# Sequence variants of a two-helix minibinder against a bacterial DUF3150 domain-containing protein

The target is a DUF3150 domain-containing protein from Bacteria; the sequence used may be one domain of it.

Target sequence: GLDDRVSGMGHTLFREVARDANELFERSVAGKNQISQRALNPLKRLRDKLDGLSFLDHRVQPMVEAMDNLFVRLPKTGPVTDNLYHELMATILILSDPDKMRMHGEGQLD

Starting binder sequence: SAQALRELRQAADINYERFYAAVKEKSKGAGSEGELDQIYREEPPVMIRNLAEAVKPILEADERREAAERQ

Backbone model:
């Protein structure tokens, strides 16, 4: 039915975000203690993609907002290290679980 | 390393469990969708900070293992 079709579209879109996050995660874990300014571009694209899902579920917006607040705190030049690096890795890991992100976005606890 | 990847995934799973448990506890008194929306607004920064704290020792242990392999 219609509910199945809408759920299927949302499920697919969250899986796409998770796939991209997992690819970024794998690159970031591969022997680095820091993230370069250039590596931030894929993460910002993930933020934009997640923001685009808000028409399906407005509860993804708080996560987008948290990502934006983190981006404001990042250095303008040079690598992201230490606590900010750990926060970026945590963000990527959170986005990389499509089933849990979909549950968050659907407001499962309504 | 494969070990670090597994440990990071496990930390993320535990973090999600803590997130949903916190939302469920706070929502016991929520009487409206607006109150639920505020709870969901407040939790992502906490979720990020908590997971970052769990991630740090995993990455440090992985770096120690890789440094030992280089010697």
């Amino acid at each position: 039915g219609l509910d199945d079709r809408v759920s299927g579209m949302g499920h697919t879109l969250f899986r796409e975000v998770a796939r991209d996050a997992n690819e970024l995660f794998e690159r970031s874990v591969a022997g680095k203690n820091q993230i370069s300014q250039r590596a931030l571009n894929p993460l910002k694209r993930l933020r934009d993609k997640l923001d685009g899902l808000s028409f399906l579920d407005h509860r993804v917006q708080p996560m987008v907002e948290a990502m934006d607040n983190l981006f404001v705190r990042l250095p303008k030049t040079g690598p992201v290290t230490d606590n900010l690096y750990h926060e970026l890795m945590a963000t990527i890991l959170i986005l990389s679980d499509p089933d849990k992100m979909r549950m968050h976005g659907e407001g499962q606890l309504d | 390393s494969a070990q670090a990847l597994r440990e990071l995934r496990q930390a993320a799973d535990i973090n999600y469990e803590r997130f949903y448990a916190a939302v469920k506890e706070k929502s016991k008194g929520a009487g409206s969708e607006g109150e639920l929306d505020q709870i969901y607004r407040e939790e992502p920064p906490v979720m990020i900070r908590n997971l970052a704290e769990a991630v740090k020792p995993i990455l440090e242990a992985d770096e120690r293992r890789e440094a030992a392999e280089r010697q």

Every structure and every binding outcome described here is computed; no laboratory measurement supports them.

## 1. L36A

The substitution sits on helix 2 of the binder, where Leu36 makes only slight contact with the target's Arg59. Alanine keeps the position nonpolar but removes most of the side chain.

This variant is predicted to weaken binding, so the starting design remains the current lead. Ala36 has no lasting contact with the target. Nearby, the binder's Asp37 loses its hydrogen bond to the target's His58, while Tyr40 gains packing against Leu109. The shorter side chain probably offers too little nonpolar surface, although Leu36 had little contact to lose.

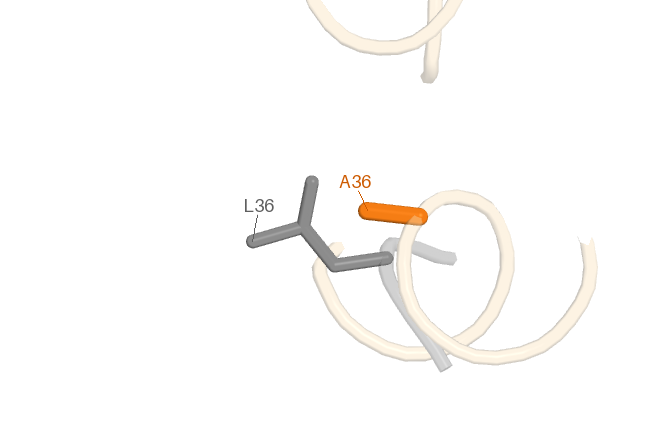
Close-up of L36A with the old binder laid onto the new pose, the old side chain in gray and the new one in orange; target residues would be blue, but none is close enough to be drawn. Dashes in these pictures mark polar contacts in a single prediction; only those that persist from model to model count as bonds in the text.

## 2. Y20K

Tyr20, on helix 1 of the binder, hydrogen-bonds to the target's backbone at Lys100 and His104 and packs against Met103 and His104. Lysine replaces this aromatic ring with a flexible, positively charged chain.

The variant comes out ahead in the prediction and becomes the current lead. Lys20 itself makes only passing contact with the target's Gly105 and Glu106. The gains lie elsewhere on helix 1: Leu5 now packs against Glu26, Arg9 forms a salt bridge with Glu26, and Ala12 reaches Leu93. Tyr16 and Phe19 give up some contacts in exchange. The new charge pairing at Arg9 may contribute, but the contacts do not fully explain the improvement.

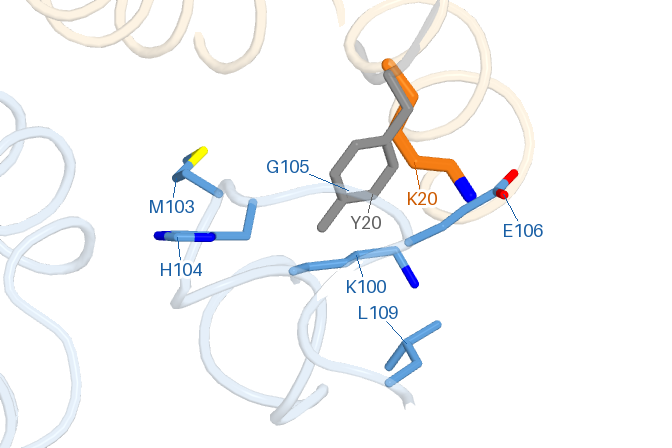
Close-up of Y20K with the target's Lys100, Met103, His104, Gly105, Glu106 and Leu109.

## 3. R9Q + A12V + Y16I

All three substitutions fall on helix 1. In the current lead, Arg9 hydrogen-bonds to the target's Asn22 and forms a salt bridge with Glu26. Ala12 packs against Leu93. Tyr16 hydrogen-bonds to the backbone of Asp99 and packs against Lys100.

The combination is strongly disfavored by the calculation, and the current lead stays in place. The model gives no dependable placement of this variant on the target, so its contacts cannot be read. Losing the positive charge opposite Glu26 may be part of the problem, but the three changes cannot be separated here.

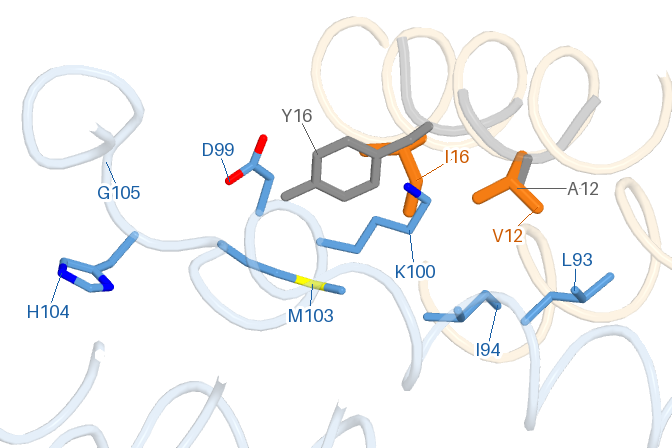
Close-up of Y16I and A12V with the target's Leu93, Ile94, Asp99, Lys100, Met103, His104 and Gly105.

## 4. Y16I

This variant tests the helix 1 substitution at Tyr16 alone. As before, the tyrosine it replaces hydrogen-bonds to the target's backbone at Asp99 and packs against Lys100.

The change is expected to hurt binding, though less severely than the preceding trio, and it is not carried forward. Ile16 still packs against Lys100 but cannot make the hydrogen bond. Helix 1 also loses Leu5's contact with Glu26, the Arg9–Glu26 salt bridge and Ala12's contact with Leu93. The likely reason is that a purely nonpolar side chain suits the charged surroundings of Asp99 and Lys100 poorly.

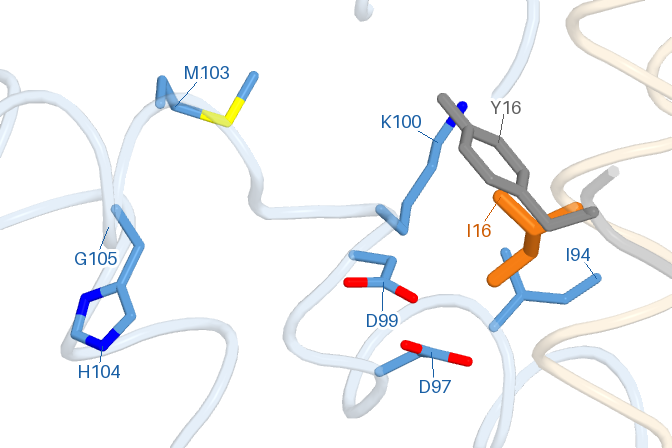
Close-up of Y16I with the target's Ile94, Asp97, Asp99, Lys100, Met103, His104 and Gly105.

## 5. A12R + P44V + V55I

One substitution is on helix 1 and two are on helix 2. Ala12 packs against the target's Leu93, Pro44 packs against Met103, and Val55 lies lightly against His86 and Leu93.

Together they are predicted to strengthen binding, and all three are carried forward in the new current lead. Arg12 keeps the Leu93 contact, adds a salt bridge with Asp97 and hydrogen-bonds to Ser96, despite lying near the like-charged Lys100. Val44 packs against Pro62 and Met63, while Ile55 packs against Met89 and Ala90. The binder's Glu33 and Asp37 also form salt bridges with Arg59. A positive charge facing Asp97 is a plausible source of the gain, but no one substitution can be credited.

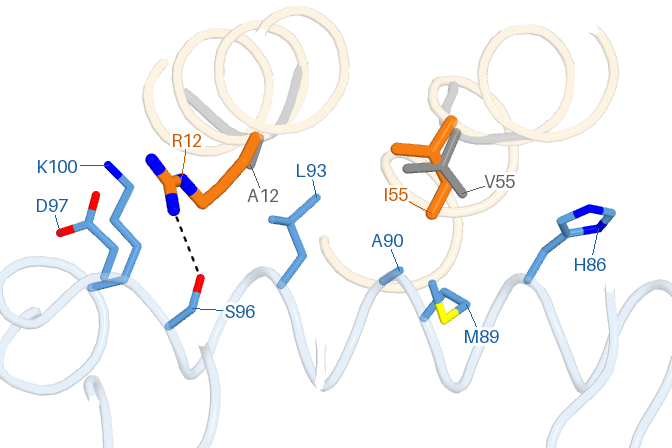
Close-up of A12R and V55I with the target's His86, Met89, Ala90, Leu93, Ser96, Asp97 and Lys100.

## 6. L5M + K20N + V44F

On helix 1, Leu5 packs against the target's Phe25, Glu26 and Val29, while Lys20 now has no steady contact. On helix 2, Val44 packs against Pro62 and Met63.

The combination is predicted to be neutral, so the current lead is retained. Met5 keeps all three of leucine's contacts, Asn20 is as idle as the lysine was, and Phe44 adds Ala66 to its neighbors. Against that, the salt bridges from Arg12 to Asp97 and from Glu33 and Asp37 to Arg59 disappear. The larger nonpolar surface at position 44 may be offset by these lost charge pairs.

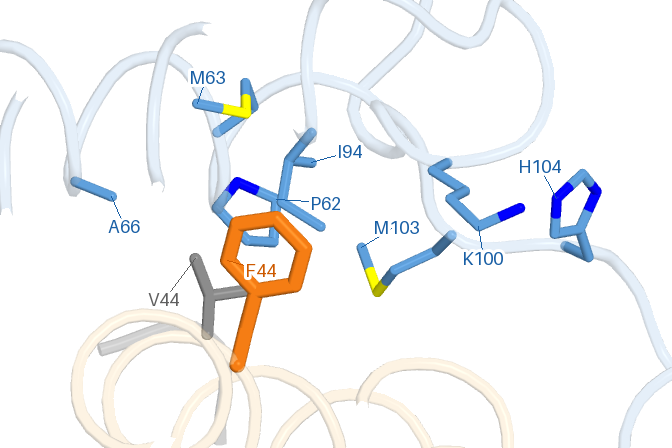
Close-up of V44F with the target's Pro62, Met63, Ala66, Ile94, Lys100, Met103 and His104.

## 7. L8R

Leu8 lies on helix 1 of the binder and packs against the target's Phe25. Arginine puts a long, charged side chain in its place.

This single substitution is predicted to be highly deleterious, and the current lead is unchanged. The variant has no reliable modelled position on the target, so no new contacts can be assigned to Arg8. The likely problem is a charge placed where a nonpolar side chain had met an aromatic ring.

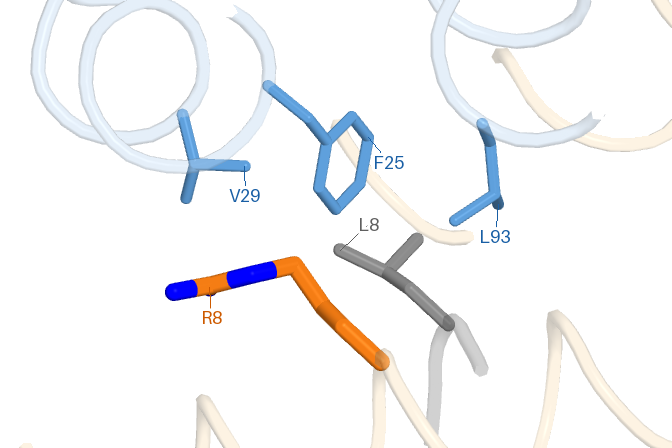
Close-up of L8R, with the variant laid onto the earlier design's pose, showing the target's Phe25, Val29 and Leu93.

## 8. R12V + D37K + I55V

Arg12, on helix 1, packs against the target's Leu93 and Asp97, pairs with Asp97 in a salt bridge and hydrogen-bonds to Ser96. On helix 2, Asp37 hydrogen-bonds to His58 and forms a salt bridge with Arg59, and Ile55 packs against Met89 and Ala90.

The variant falls behind the current lead in the prediction and is set aside. Val12 retains only Leu93. Lys37 turns to Gln61 and Pro62, and Val55 keeps Met89 but not Ala90. Leu5 also loses Glu26 and Val29. The loss of two opposite-charge pairings, at Asp97 and Arg59, fits the decline, though the share of each substitution is unknown.

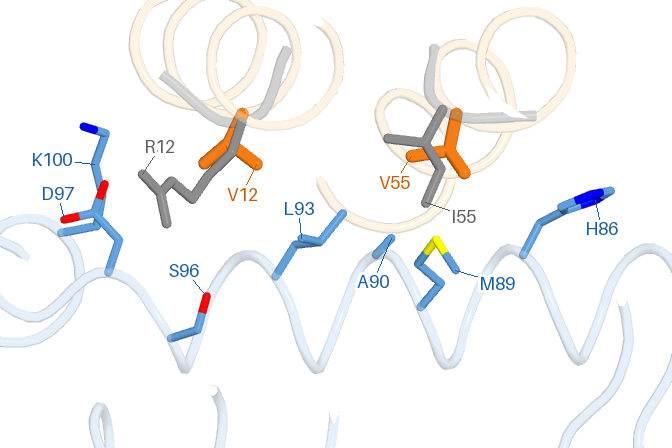
Close-up of R12V and I55V with the target's His86, Met89, Ala90, Leu93, Ser96, Asp97 and Lys100.

## 9. L8W + L36E + R70E

Leu8 on helix 1 packs against the target's Phe25. On helix 2, Leu36 packs against Arg59, and Arg70 lies near Lys32, a residue of like charge.

The trio is predicted to weaken binding, leaving the current lead as it was. This happens even though Trp8 touches more of the target: Phe25, Ala30, Met89 and Leu93. Glu36 gains a salt bridge with Arg59, but Glu33 loses its own, and Glu70 makes no steady contact. Leu5 no longer reaches Glu26 or Val29. The bulk of tryptophan may disturb the neighboring packing, but this variant cannot isolate that effect.

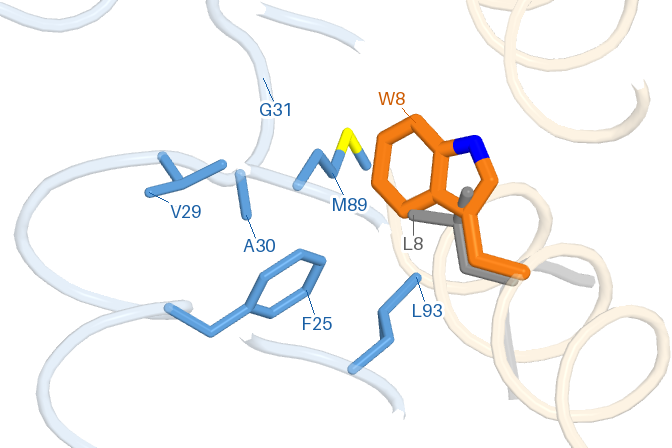
Close-up of L8W with the target's Phe25, Val29, Ala30, Gly31, Met89 and Leu93.

## 10. L5R + Y40P + I55L

Leu5, on helix 1, packs against the target's Phe25, Glu26 and Val29. On helix 2, Tyr40 packs against Arg59 and Pro62, and Ile55 packs against Met89 and Ala90.

The calculation disfavors this variant by a wide margin, and none of its changes is kept. Its position on the target is too uncertain for any contact to be described. Proline tends to disrupt a helix, which could account for much of the loss, but the charge introduced at position 5 is confounded with it.

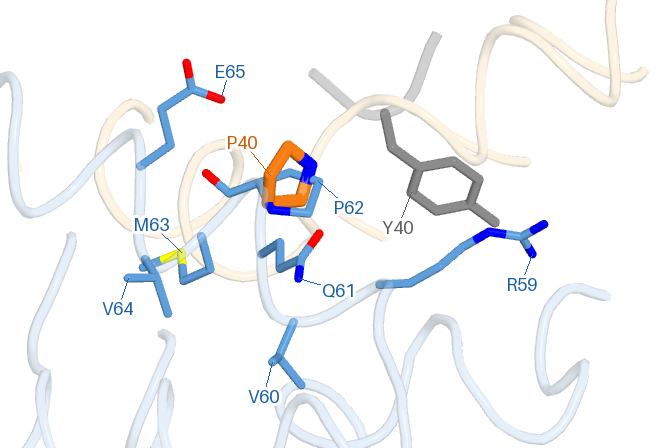
Close-up of Y40P, with the variant laid onto the earlier design's pose, showing the target's Arg59, Val60, Gln61, Pro62, Met63, Val64 and Glu65.

## 11. D13K

Asp13 is on helix 1 of the binder. It forms a salt bridge with the target's Lys100 but also lies close to Asp97, which carries the same negative charge. Lysine reverses the charge.

The substitution makes no real difference in the prediction, and the current lead stands. Lys13 has no steady contact with the target, while neighboring Arg12 gains a hydrogen bond to the backbone of Leu93. Losing the attraction to Lys100 may be balanced by relief from the repulsion at Asp97.

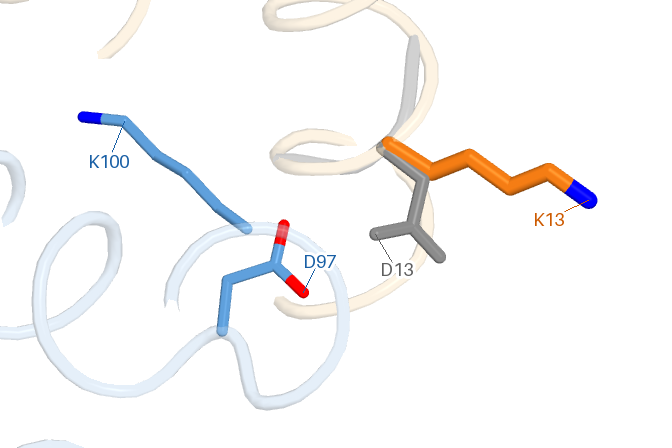
Close-up of D13K with the target's Asp97 and Lys100.

## 12. L36D + D37Q + L51F

All three positions are on helix 2. Leu36 packs against the target's Arg59; Asp37 hydrogen-bonds to His58 and forms a salt bridge with Arg59; Leu51 packs against Ala90, Leu93 and Ile94.

The combination is expected to hurt binding and does not replace the current lead. Asp36 makes no steady contact. Gln37 hydrogen-bonds to the backbone of His58 and packs against Pro62, but has no charge to pair with Arg59. Phe51 keeps all of leucine's contacts. The weakened hold on Arg59 is a reasonable explanation, although Leu5 and Arg9 on helix 1 lose contacts as well.

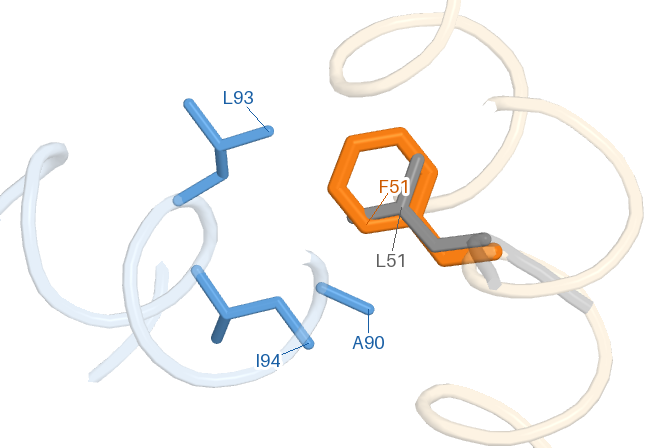
Close-up of L51F with the target's Ala90, Leu93 and Ile94.

## 13. K24N

Lys24, on helix 1 of the binder, has no steady contact with the target. Asparagine is shorter and uncharged.

Binding is predicted to be essentially unchanged, and the current lead is kept. Asn24 only grazes the target's Met103. The position probably lies too far from the main contacts for its charge or size to matter much.

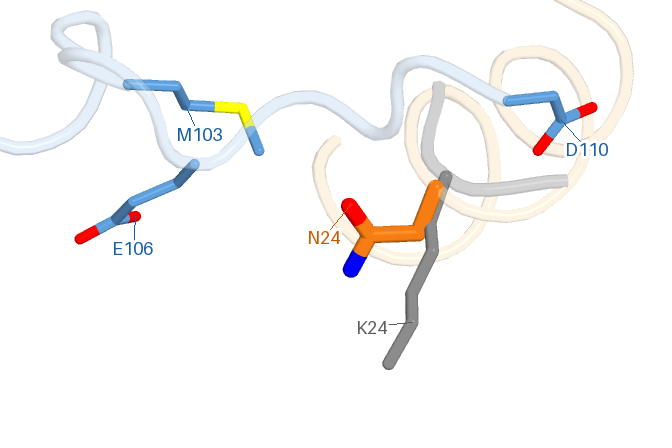
Close-up of K24N with the target's Met103, Glu106 and Asp110.

## 14. R12M + E33Q + L36F

Arg12, on helix 1, packs against the target's Leu93 and Asp97, with a salt bridge to Asp97 and a hydrogen bond to Ser96. On helix 2, Glu33 forms a salt bridge with Arg59, and Leu36 packs against the same arginine.

This variant is predicted to be deleterious, so the current lead remains. Met12 packs against Leu93, Asp97 and Lys100 but loses both polar interactions. Gln33 has only a faint contact with Arg59, while Phe36 packs against Arg59 and Leu109. Replacing two charged side chains with uncharged ones probably costs more than the added packing returns, with the individual effects unresolved.

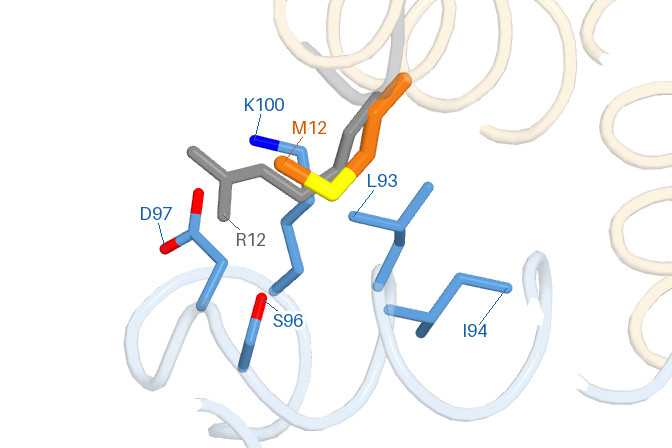
Close-up of R12M with the target's Leu93, Ile94, Ser96, Asp97 and Lys100.

## 15. Y16N

In the current lead, Tyr16 on helix 1 packs against the target's Lys100 and Met103. Asparagine is much smaller, but polar.

The prediction shows no meaningful change, and Tyr16 is retained. Asn16 still packs against Lys100 but no longer reaches Met103. The salt bridges from Arg12 to Asp97 and from Asp13 to Lys100 are also absent. Asparagine's polarity may suit these charged surroundings, but the contacts alone do not explain why so many losses cost so little.

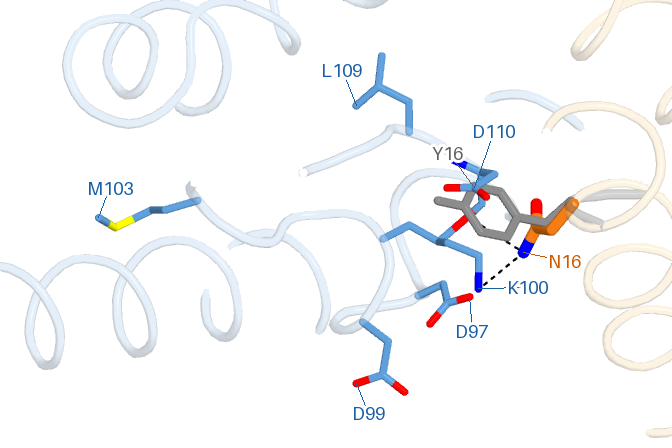
Close-up of Y16N with the target's Asp97, Asp99, Lys100, Met103, Leu109 and Asp110.

## 16. L5F + Y16R + L36V

On helix 1, Leu5 packs against the target's Phe25, Glu26 and Val29, and Tyr16 against Lys100 and Met103. Leu36, on helix 2, packs against Arg59.

The trio is predicted to be neutral, and the current lead is again retained. Phe5 keeps the same three neighbors. Arg16 packs against Asp97 and Asp99 and forms a salt bridge with Asp97, while Arg12 loses its own. Val36 makes no steady contact. One positive side chain seems to take over from another at Asp97, which may help explain the balance.

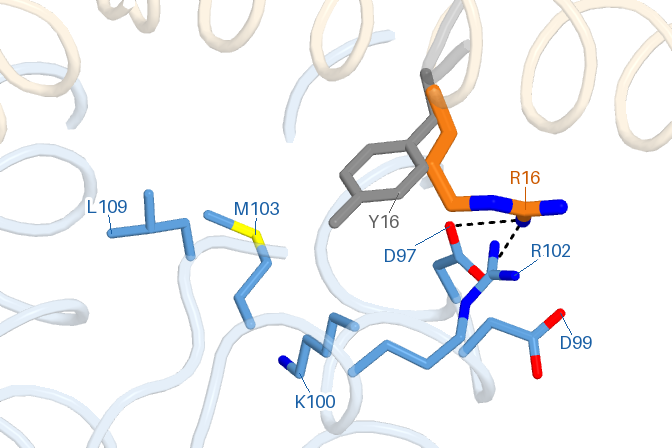
Close-up of Y16R with the target's Asp97, Asp99, Lys100, Arg102, Met103 and Leu109.

## Final design

The overall best is the lead established by the fifth variant. It differs from the starting design by A12R + Y20K + P44V + V55I and is predicted to bind far more strongly, with a well-defined modelled interface.

Final binder sequence: SAQALRELRQARDINYERFKAAVKEKSKGAGSEGELDQIYREEVPVMIRNLAEAIKPILEADERREAAERQ

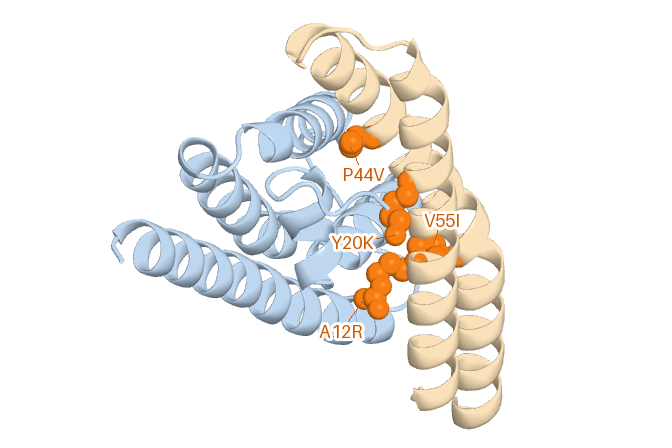
The whole final complex, with the target in pale blue, the binder in pale orange and the side chains that differ from the start shown as orange spheres.

## What this target wants from a binder

The predictions favor a nonpolar start to helix 1. Leu8 meets the target's Phe25, and arginine there is strongly disfavored on its own. Leu5 serves Phe25 and Val29; methionine and phenylalanine appear in neutral combinations, arginine only in a failed one.

Farther along helix 1, charge matters. Arginine at position 12 suits Asp97, and both variants that remove it fall behind, though always with other changes. Position 16 appears to accept polar side chains, while isoleucine alone is unfavorable in an earlier lead. Lysine is favored over tyrosine at position 20. Positions 13 and 24 tolerate the single changes tried.

On helix 2, acidic Glu33 and Asp37 suit the target's Arg59, and combinations that neutralize or reverse them lose ground. Leu36 is best left alone: alanine hurts in the starting design, and only valine appears without a penalty, in a neutral trio. Nonpolar side chains at positions 44, 51 and 55 fit the surface formed by Pro62, Met63, Met89, Ala90, Leu93 and Ile94.

The main things to avoid are a charge against Phe25, loss of the charge partners for Asp97 and Arg59, and, more tentatively, proline at position 40. Extra contact alone is no guarantee: tryptophan at position 8 touches more of the target, yet its combination is predicted to bind less well.